An aspartate on one of the target's helices, close to a run of greasy side chains, takes hydrogen bonds from the starting antibody's heavy chain. The target is a putative secreted Zn-dependent protease from the Rhizobium/Agrobacterium group, possibly just one domain of it. Every structure and binding verdict here is computed, not measured.

Target: MRSFRRSPRVPVLKSATTLTILLALTAPLAAQPVVTKTYSYFSIGGKTAEDLDAELERRGPLTRHTGARHPGATEIKFGGEVSYVERGGRCSIGAVKVTVRTHIILPRWRNRGAASGTLASIWDALSADIKRHEERHAEIARTHARTLEARLLAIRPARDCDILEKRVGEISREAIDSHDREQVRFDAVESKNFDSRIMRVLKNRGVSAQ

Starting antibody Fv: VH: QVQLLESGAELARPGASVKLSCKASGYSFLGNTIQWVRQRPGQGLEWIGAINLNNGDTRYSQKFKGKATLTADTSSSTASMQLSSLASEDSAVYYCARGIFFFFYWGQGTSVTVSS VL: DIQMTQSPSSLSASLGGKVTITCKANQDIGNQLAWYQHKPGKGPRLLIYYTELLASGISSRFSGSGSGRDYSFSISNLEPEDAATYYCLQDYSDPLTFGGGTKLEIK

The two are predicted to dock like this:
């Protein structure tokens, strides 16, 4: 399961009068979400297809969602900063900065360089599918981050900054919940299609000894 | 570690039906397709059909259409095969195996005996 | 349907010897062939897949080769536990089909 940070818990600049004026003058300067993507690898051994199967099950990342090990993982962390502008007894959204950090964990087979042509092709098909799957998790997170940022920027002014802060919290929780549901749906579809997808990739690679 | 666990031996009368089960454990990149194979006394191995544990898609040998019905319970990772209208020629050992290509993991076999 | 003709149907050989079993398909199966060992009271065991790849835990005394329609399986330095029935399987197209089997006895 990917880790989320809850709604932004950012410093609100309380020296409001000077900062308020600057933010009002910079309207259409909304930034796109800050996205970072990093990779790490877990090492697996083995010399046979069954060995690889067992090594992935034994050494793969453990997820909170299933409590089981998987052949890869994508850790996702949402964050952000929201500033508020208080002027004339009204509060409005100032700057919004949403962040999403994704960390993709992939297998690396120690013996790949020494593997036979057929087994190497089977591994290359599997590892490419694992990478594609985990990259898709990251893309889903990025899309939801962009949506969250747009929603936060669209919040209308209120009489009190406490009202806006509560609304920011509600929208952020809703966005994270929506993200989590899409991630679960994606994994369900991928699981249903795994066998046919892998067979198609193997056919396309022309898996044969000669 | 147990990969495939088949149900116990069956003794049935002609015309009856039996349902055999095969419980798969663990995730495998070798796929989630359960293959069914039989061996009649003194004969070789015959492929019956296959079922995908995740989506329920089935494939059948033409010989076994109408005889065998494959089902899957995705929540318990269990494949089942119902053999209908049993006759003496259905007496055999029935195996489940796992793999989308080549049968890497096999169950222990379930004996079905049809006698009057 | 792909027919797999396995030869011989039975075979007797001495400890320490070598045996070879063949399977011939009635069409090209693109090296998509496996070999299984089957002993009474047990499930079959995968020995070789994709014509020549050894399955996990299988001795290098077992080997496979072939292409197109013609495939061979050999056991060298025969041991008493090699007594079994051996089957080839094509996985090229449905219906999946086995060879008729070869019963190996060790004298």
């Amino acid at each position: 399961m990917r880790s989320f940070r809850r709604s932004p818990r950012v410093p609100v600049l309380k020296s409001a009068t000077t900062l308020t004026i600057l933010l009002a003058l910079t309207a259409p300067l909304a930034a796109q979400p800050v996205v970072t993507k990093t990779y790490s690898y877990f090492s697996i051994g083995g010399k046979t297809a069954e060995d690889l199967d067992a090594e992935l099950e034994r050494r793969g990342p453990l997820t909170r969602h299933t409590g089981a090990r998987h052949p890869g993982a994508t850790e996702i962390k949402f964050g952000g900063e929201v500033s508020y502008v208080e002027r004339g007894g009204r509060c409005s959204i100032g700057a919004v900065k949403v962040t999403v950090r994704t960390h993709i964990i992939l297998p690396r087979w120690r013996n790949r360089g020494a593997a036979s042509g057929t087994l190497a092709s089977i591994w290359d098909a599997l590892s490419a599918d694992i990478k594609r799957h985990e990259e898709r998790h990251a893309e889903i997170a990025r899309t939801h981050a962009r949506t969250l940022e747009a929603r936060l920027l669209a919040i209308r002014p209120a009489r009190d900054c406490d009202i806006l802060e509560k609304r920011v919290g509600e929208i952020s929780r809703e966005a994270i919940d929506s993200h989590d549901r899409e991630q679960v749906r994606f994994d369900a579809v991928e699981s249903k299609n795994f066998d046919s997808r892998i067979m198609r990739v193997l056919k396309n690679r022309g898996v044969s000894a000669q | 570690q147990v990969q495939l666990l088949e149900s116990g031996a069956e003794l049935a009368r002609p015309g009856a039906s039996v349902k055999l089960s095969c419980k798969a454990s663990g995730y495998s990149f070798l796929g989630n397709t359960i293959q069914w194979v039989r061996q009649r006394p003194g004969q070789g191995l015959e492929w019956i059909g296959a079922i995908n544990l995740n989506n329920g898609d089935t494939r059948y040998s033409q010989k076994f259409k109408g005889k065998a019905t494959l089902t899957a319970d995705t929540s318990s990772s269990t494949a089942s095969m119902q053999l209908s209208s049993l006759a003496s020629e259905d007496s055999a050992v029935y195996y489940c195996a796992r793999g989308i290509f080549f049968f890497f993991y096999w169950g222990q076999g379930t004996s079905v005996t049809v006698s009057s | 349907d792909i027919q797999m003709t396995q030869s011989p149907s039975s075979l007797s050989a001495s400890l320490g010897g070598k045996v070879t079993i063949t399977c011939k398909a009635n069409q090209d199966i693109g090296n998509q062939l496996a070999w299984y060992q089957h002993k009474p009271g047990k499930g079959p065991r995968l020995l070789i897949y994709y014509t020549e790849l050894l399955a996990s835990g299988i001795s290098s005394r077992f080997s496979g080769s072939g292409s197109g329609r013609d495939y061979s399986f050999s056991i060298s330095n025969l041991e008493p536990e090699d007594a079994a029935t051996y089957y080839c399987l094509q996985d090229y197209s449905d219906p999946l089909t086995f060879g008729g089997g070869t019963k190996l006895e060790i004298k």

Numbering is sequential along each chain. The baseline is the best design so far.

## Trial 1: light Y50D

Does light Y50D make the antibody attach better?

Prediction: No, it attaches less well. In CDR-L2, the tyrosine lies against target T118, I122 and V207. Aspartate hydrogen-bonds to T118 but loses the other two, probably a poor trade on a largely nonpolar surface. Tyrosine stays.

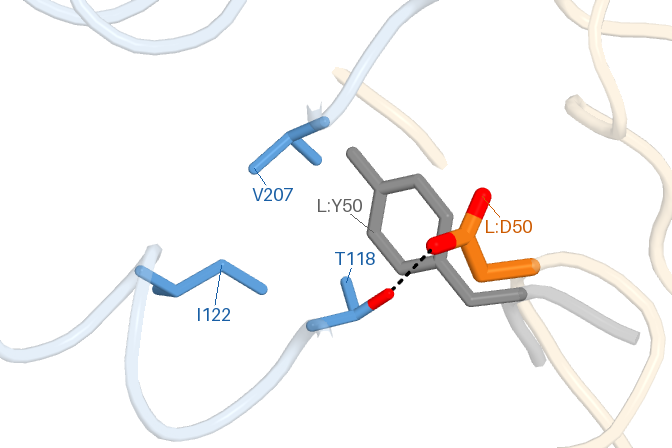
Light Y50D beside target T118, I122 and V207, with the old side chain gray, the new one orange and the target's residues blue. These views use one predicted model apiece and draw its polar contacts as dashes; some don't hold up in repeat predictions, and the text doesn't count them.

## Trial 2: heavy I100N

How does heavy I100N look for binding?

Prediction: Poor; binding deteriorates. This CDR-H3 isoleucine rests on target D195, I198 and M199. Asparagine hydrogen-bonds to D195 but leaves the hydrophobic pair, whose cover seems to matter more. The change is dropped.

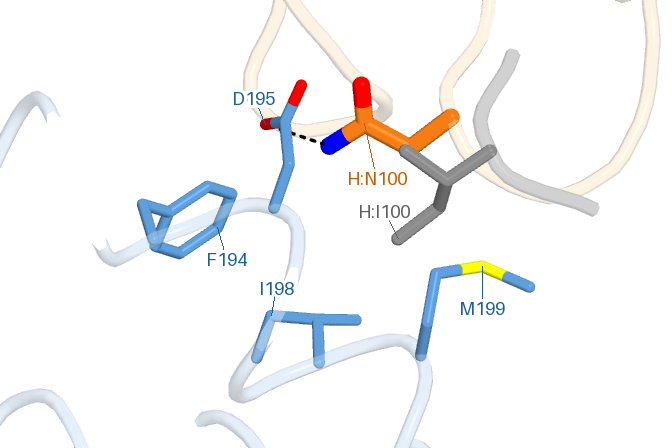
Heavy I100N with target D195, I198 and M199.

## Trial 3: heavy F29K

Any binding benefit from heavy F29K?

Prediction: None; it is a liability. The CDR-H1 phenylalanine nestles against target D53, L56 and L126, its backbone bonded to D53. Lysine yields no reliable model of the complex, perhaps because a charge sits badly among leucines. Phenylalanine remains.

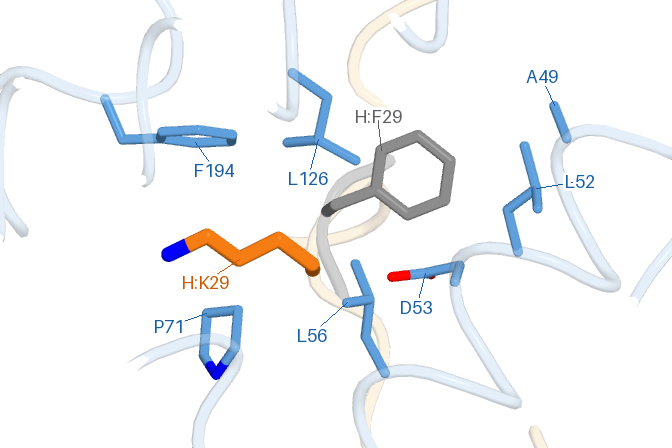
Heavy F29K with target D53, L56 and L126.

## Trial 4: heavy L30R

Is heavy L30R likely to hurt the interaction?

Prediction: Yes, it likely does. This CDR-H1 leucine touches target A49 and D53. Arginine might seem a natural partner for the aspartate, but the antibody's placement becomes uncertain, so no pairing can be claimed. The baseline stands.

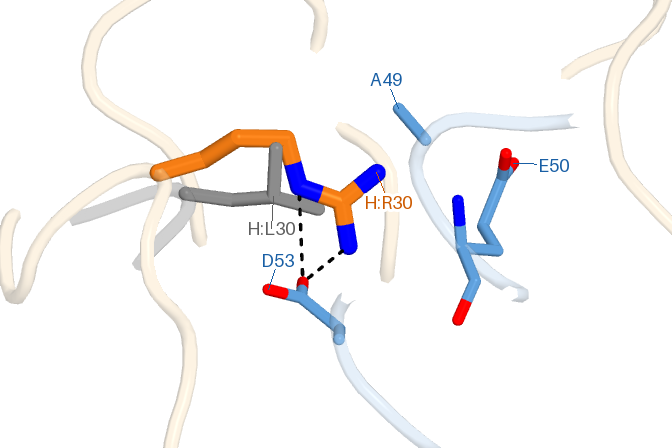
Heavy L30R with target A49, E50 and D53.

## Trial 5: heavy L30E

Does heavy L30E improve, impair or maintain binding?

Prediction: It likely impairs it severely. Leucine's contacts with target A49 and D53 again give way to an unsettled model. Both charges fare badly, suggesting a nonpolar preference, and glutamate may also be repelled by target E50 and D53. Leucine is kept.

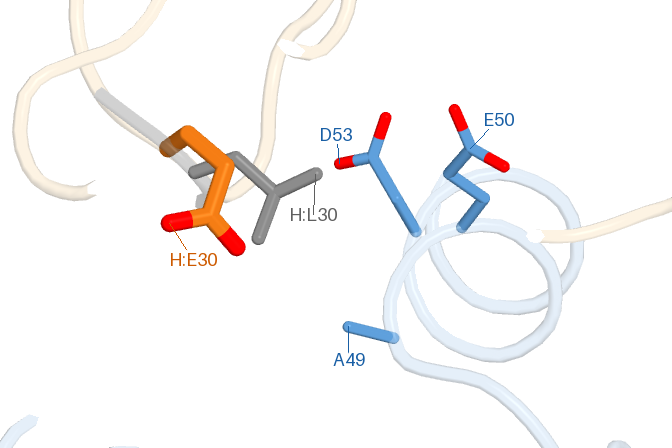
Heavy L30E with target A49, E50 and D53.

## Trial 6: light A55H

After light A55H, does the antibody hold the target better?

Prediction: No, less well. The CDR-L2 alanine only grazes target T48 and E50, and histidine leaves the binding arrangement in doubt. The ring may be too bulky here. Alanine stays.

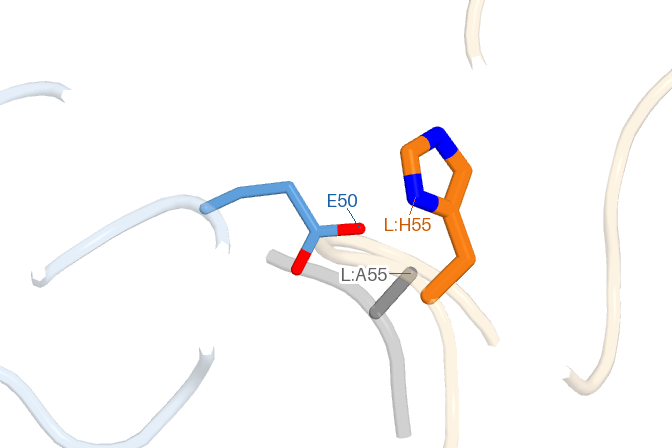
Light A55H near target E50.

## Trial 7: light Q32F

What is the binding outlook for light Q32F?

Prediction: Promising; binding improves. The CDR-L1 glutamine has no lasting target contact, whereas phenylalanine reaches target M199, L202 and K203, plausibly covering exposed hydrophobic surface. Hydrogen bonds also appear from light E52 to target T118 and from light Y92's backbone to target K203. This becomes the baseline.

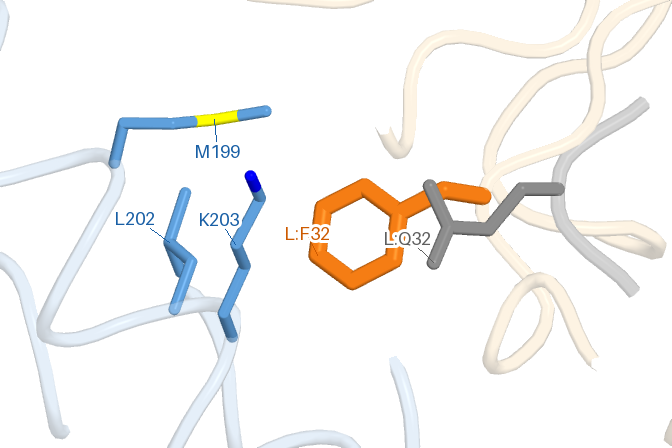
Light Q32F with target M199, L202 and K203.

## Trial 8: light A55G

Does binding gain anything from light A55G?

Prediction: No benefit, no harm. Like alanine, glycine just brushes target T48 and E50. Alongside the histidine result, this suggests that small size matters more than the methyl group. The baseline keeps alanine.

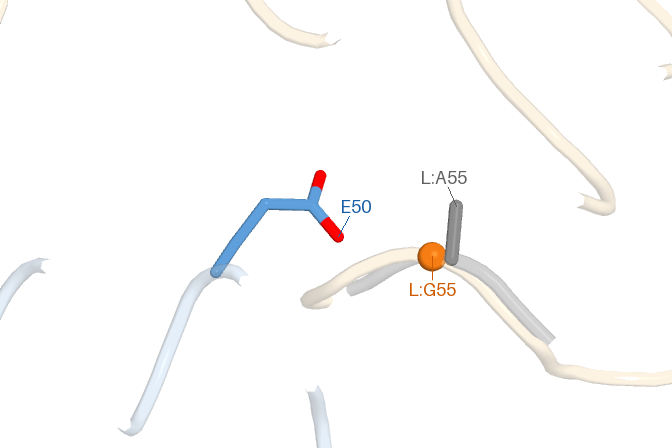
Light A55G near target E50.

## Trial 9: heavy N55S and D57N

Are heavy N55S and D57N together likely to harm the interaction?

Prediction: No, they should help. In CDR-H2, serine gives up N55's hydrogen bond to the backbone of target K192, and N57 supplies one where aspartate made no steady contact. Heavy N52 gains a bond to target D195, while the backbones of heavy N32 and T33 lose theirs. Shedding a negative charge near D195 may help, but neither change is tested alone. Both carry forward.

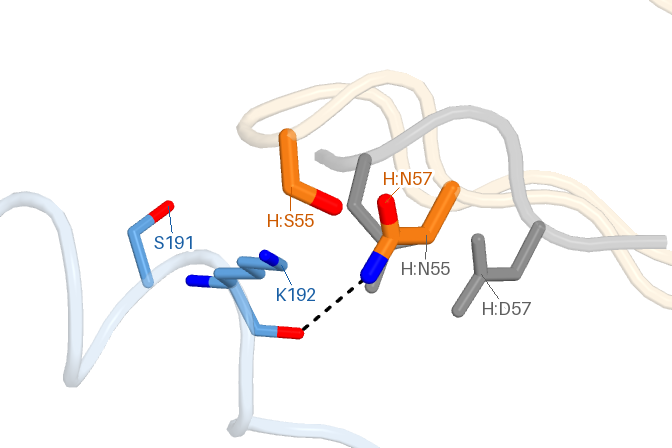
Heavy N55S and D57N with target S191 and K192.

## Trial 10: heavy I100G

Is binding stronger, weaker or unchanged with heavy I100G?

Prediction: Likely much weaker. Isoleucine's packing against target D195 and I198 shrinks to glancing contact with D195 and M199. Heavy F101 and light Y50 also lose target I122. As with asparagine, the missing hydrophobic bulk is the probable cause. Isoleucine is retained.

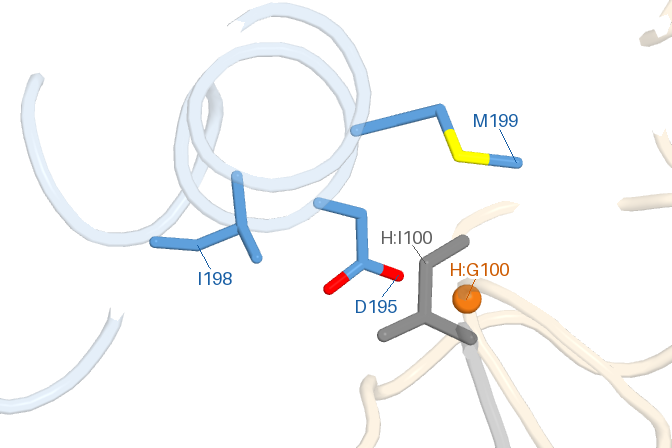
Heavy I100G with target D195, I198 and M199.

## Trial 11: light D91L

Does the antibody attach better with light D91L?

Prediction: Yes, it attaches better. Either residue at this CDR-L3 position scarcely meets target M199, so direct contact does not explain the gain. Heavy F102 now leans on target A49 and E50, and heavy L30 regains target D53; removing the charge may let the loops settle differently. Leucine joins the baseline.

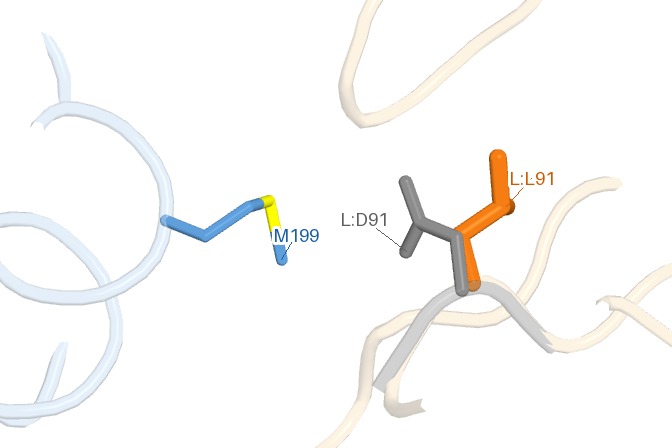
Light D91L near target M199.

## Trial 12: light Y50H

How does binding fare with light Y50H?

Prediction: Unremarkably, staying about the same. Tyrosine covers target T118 and I122, and histidine keeps only I122. Since aspartate lost that contact and did worse, a ring against I122 may be what counts. The baseline is unchanged.

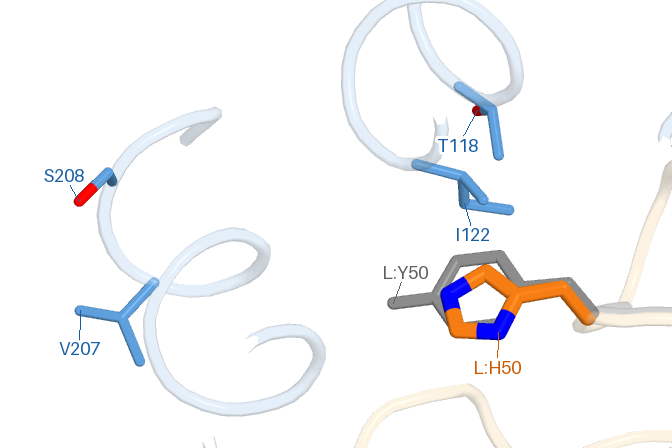
Light Y50H with target T118 and I122.

## Trial 13: light L53F

Is there a binding advantage in light L53F?

Prediction: None; it is a serious liability. Both side chains meet target T118 and L119 from CDR-L2, but with phenylalanine the antibody shifts. Heavy T33, I100 and F102 lose packing against target D195, I198 and A49, respectively. The larger ring may pry the interface out of position. Leucine remains.

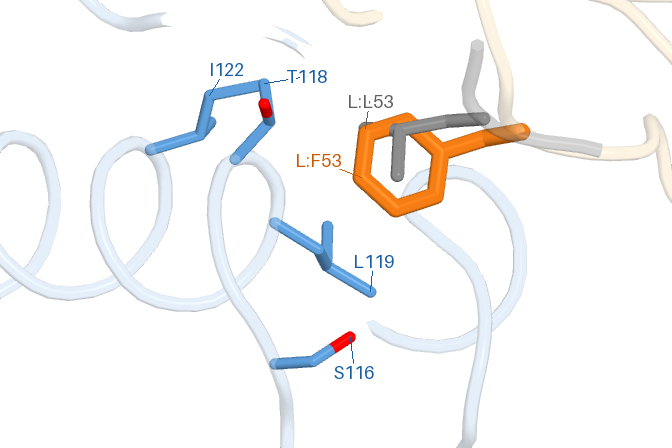
Light L53F with target T118 and L119.

## Trial 14: heavy F29Y

Would heavy F29Y damage the interaction?

Prediction: No, it probably stays the same. In this baseline, phenylalanine sits among target L56, P71, L126, I130 and F194. Tyrosine keeps all these and the backbone bond to target D53. The pocket appears to welcome either ring, unlike lysine. Phenylalanine is kept.

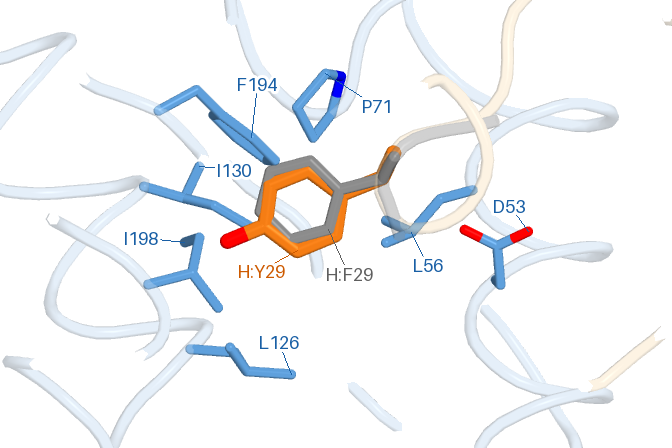
Heavy F29Y with target D53, L56, P71, L126, I130 and F194.

## Trial 15: heavy N52V

Does heavy N52V strengthen, weaken or preserve binding?

Prediction: It likely weakens it. The CDR-H2 asparagine hydrogen-bonds to target D195. Valine's side chain has no donor and hardly reaches the aspartate, which probably explains the loss. The change is discarded.

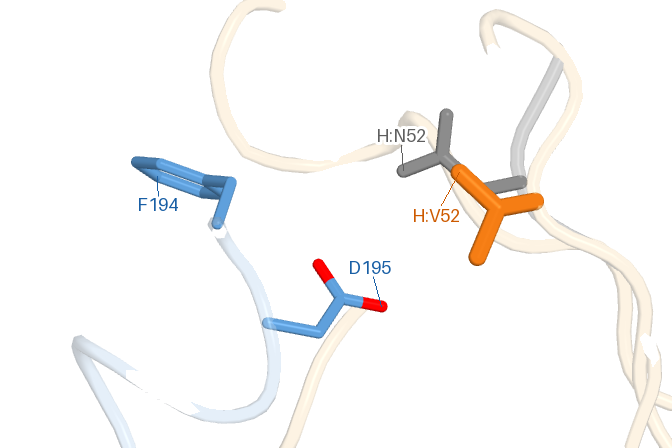
Heavy N52V with target F194 and D195.

## The resulting design

The best design comes from trial 11 and carries heavy N55S and D57N with light Q32F and D91L. It is predicted to bind far better than the start, with a confidently modelled interface.

Final sequence: VH: QVQLLESGAELARPGASVKLSCKASGYSFLGNTIQWVRQRPGQGLEWIGAINLNSGNTRYSQKFKGKATLTADTSSSTASMQLSSLASEDSAVYYCARGIFFFFYWGQGTSVTVSS VL: DIQMTQSPSSLSASLGGKVTITCKANQDIGNFLAWYQHKPGKGPRLLIYYTELLASGISSRFSGSGSGRDYSFSISNLEPEDAATYYCLQLYSDPLTFGGGTKLEIK

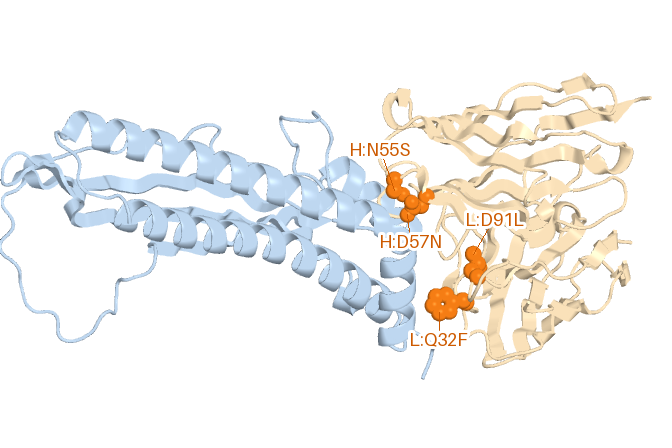
The final complex, with the target pale blue, the antibody pale orange and side chains that differ from the start as orange spheres.

## What this target wants

The predictions favor hydrophobic cover along the target's helices: an aromatic ring at heavy 29 beside target L56 and L126, isoleucine at heavy 100 against target I198 and M199, phenylalanine at light 32 over target M199 and L202, and a ring at light 50 against target I122. Heavy F101 also covers this surface, though it is never varied.

Target D195 appears to want polar partners: heavy N52 and T33 hydrogen-bond to it, and heavy R59 forms a salt bridge in the final model. Heavy S55 and N57 are favored as a pair, and leucine beats aspartate at light 91.

The predictions argue against lysine at heavy 29, either charge at heavy 30, and trading hydrophobic packing for a hydrogen bond at heavy 100 or light 50. Extra bulk can cost too: leucine is preferred to phenylalanine at light 53, and light 55 is best kept small.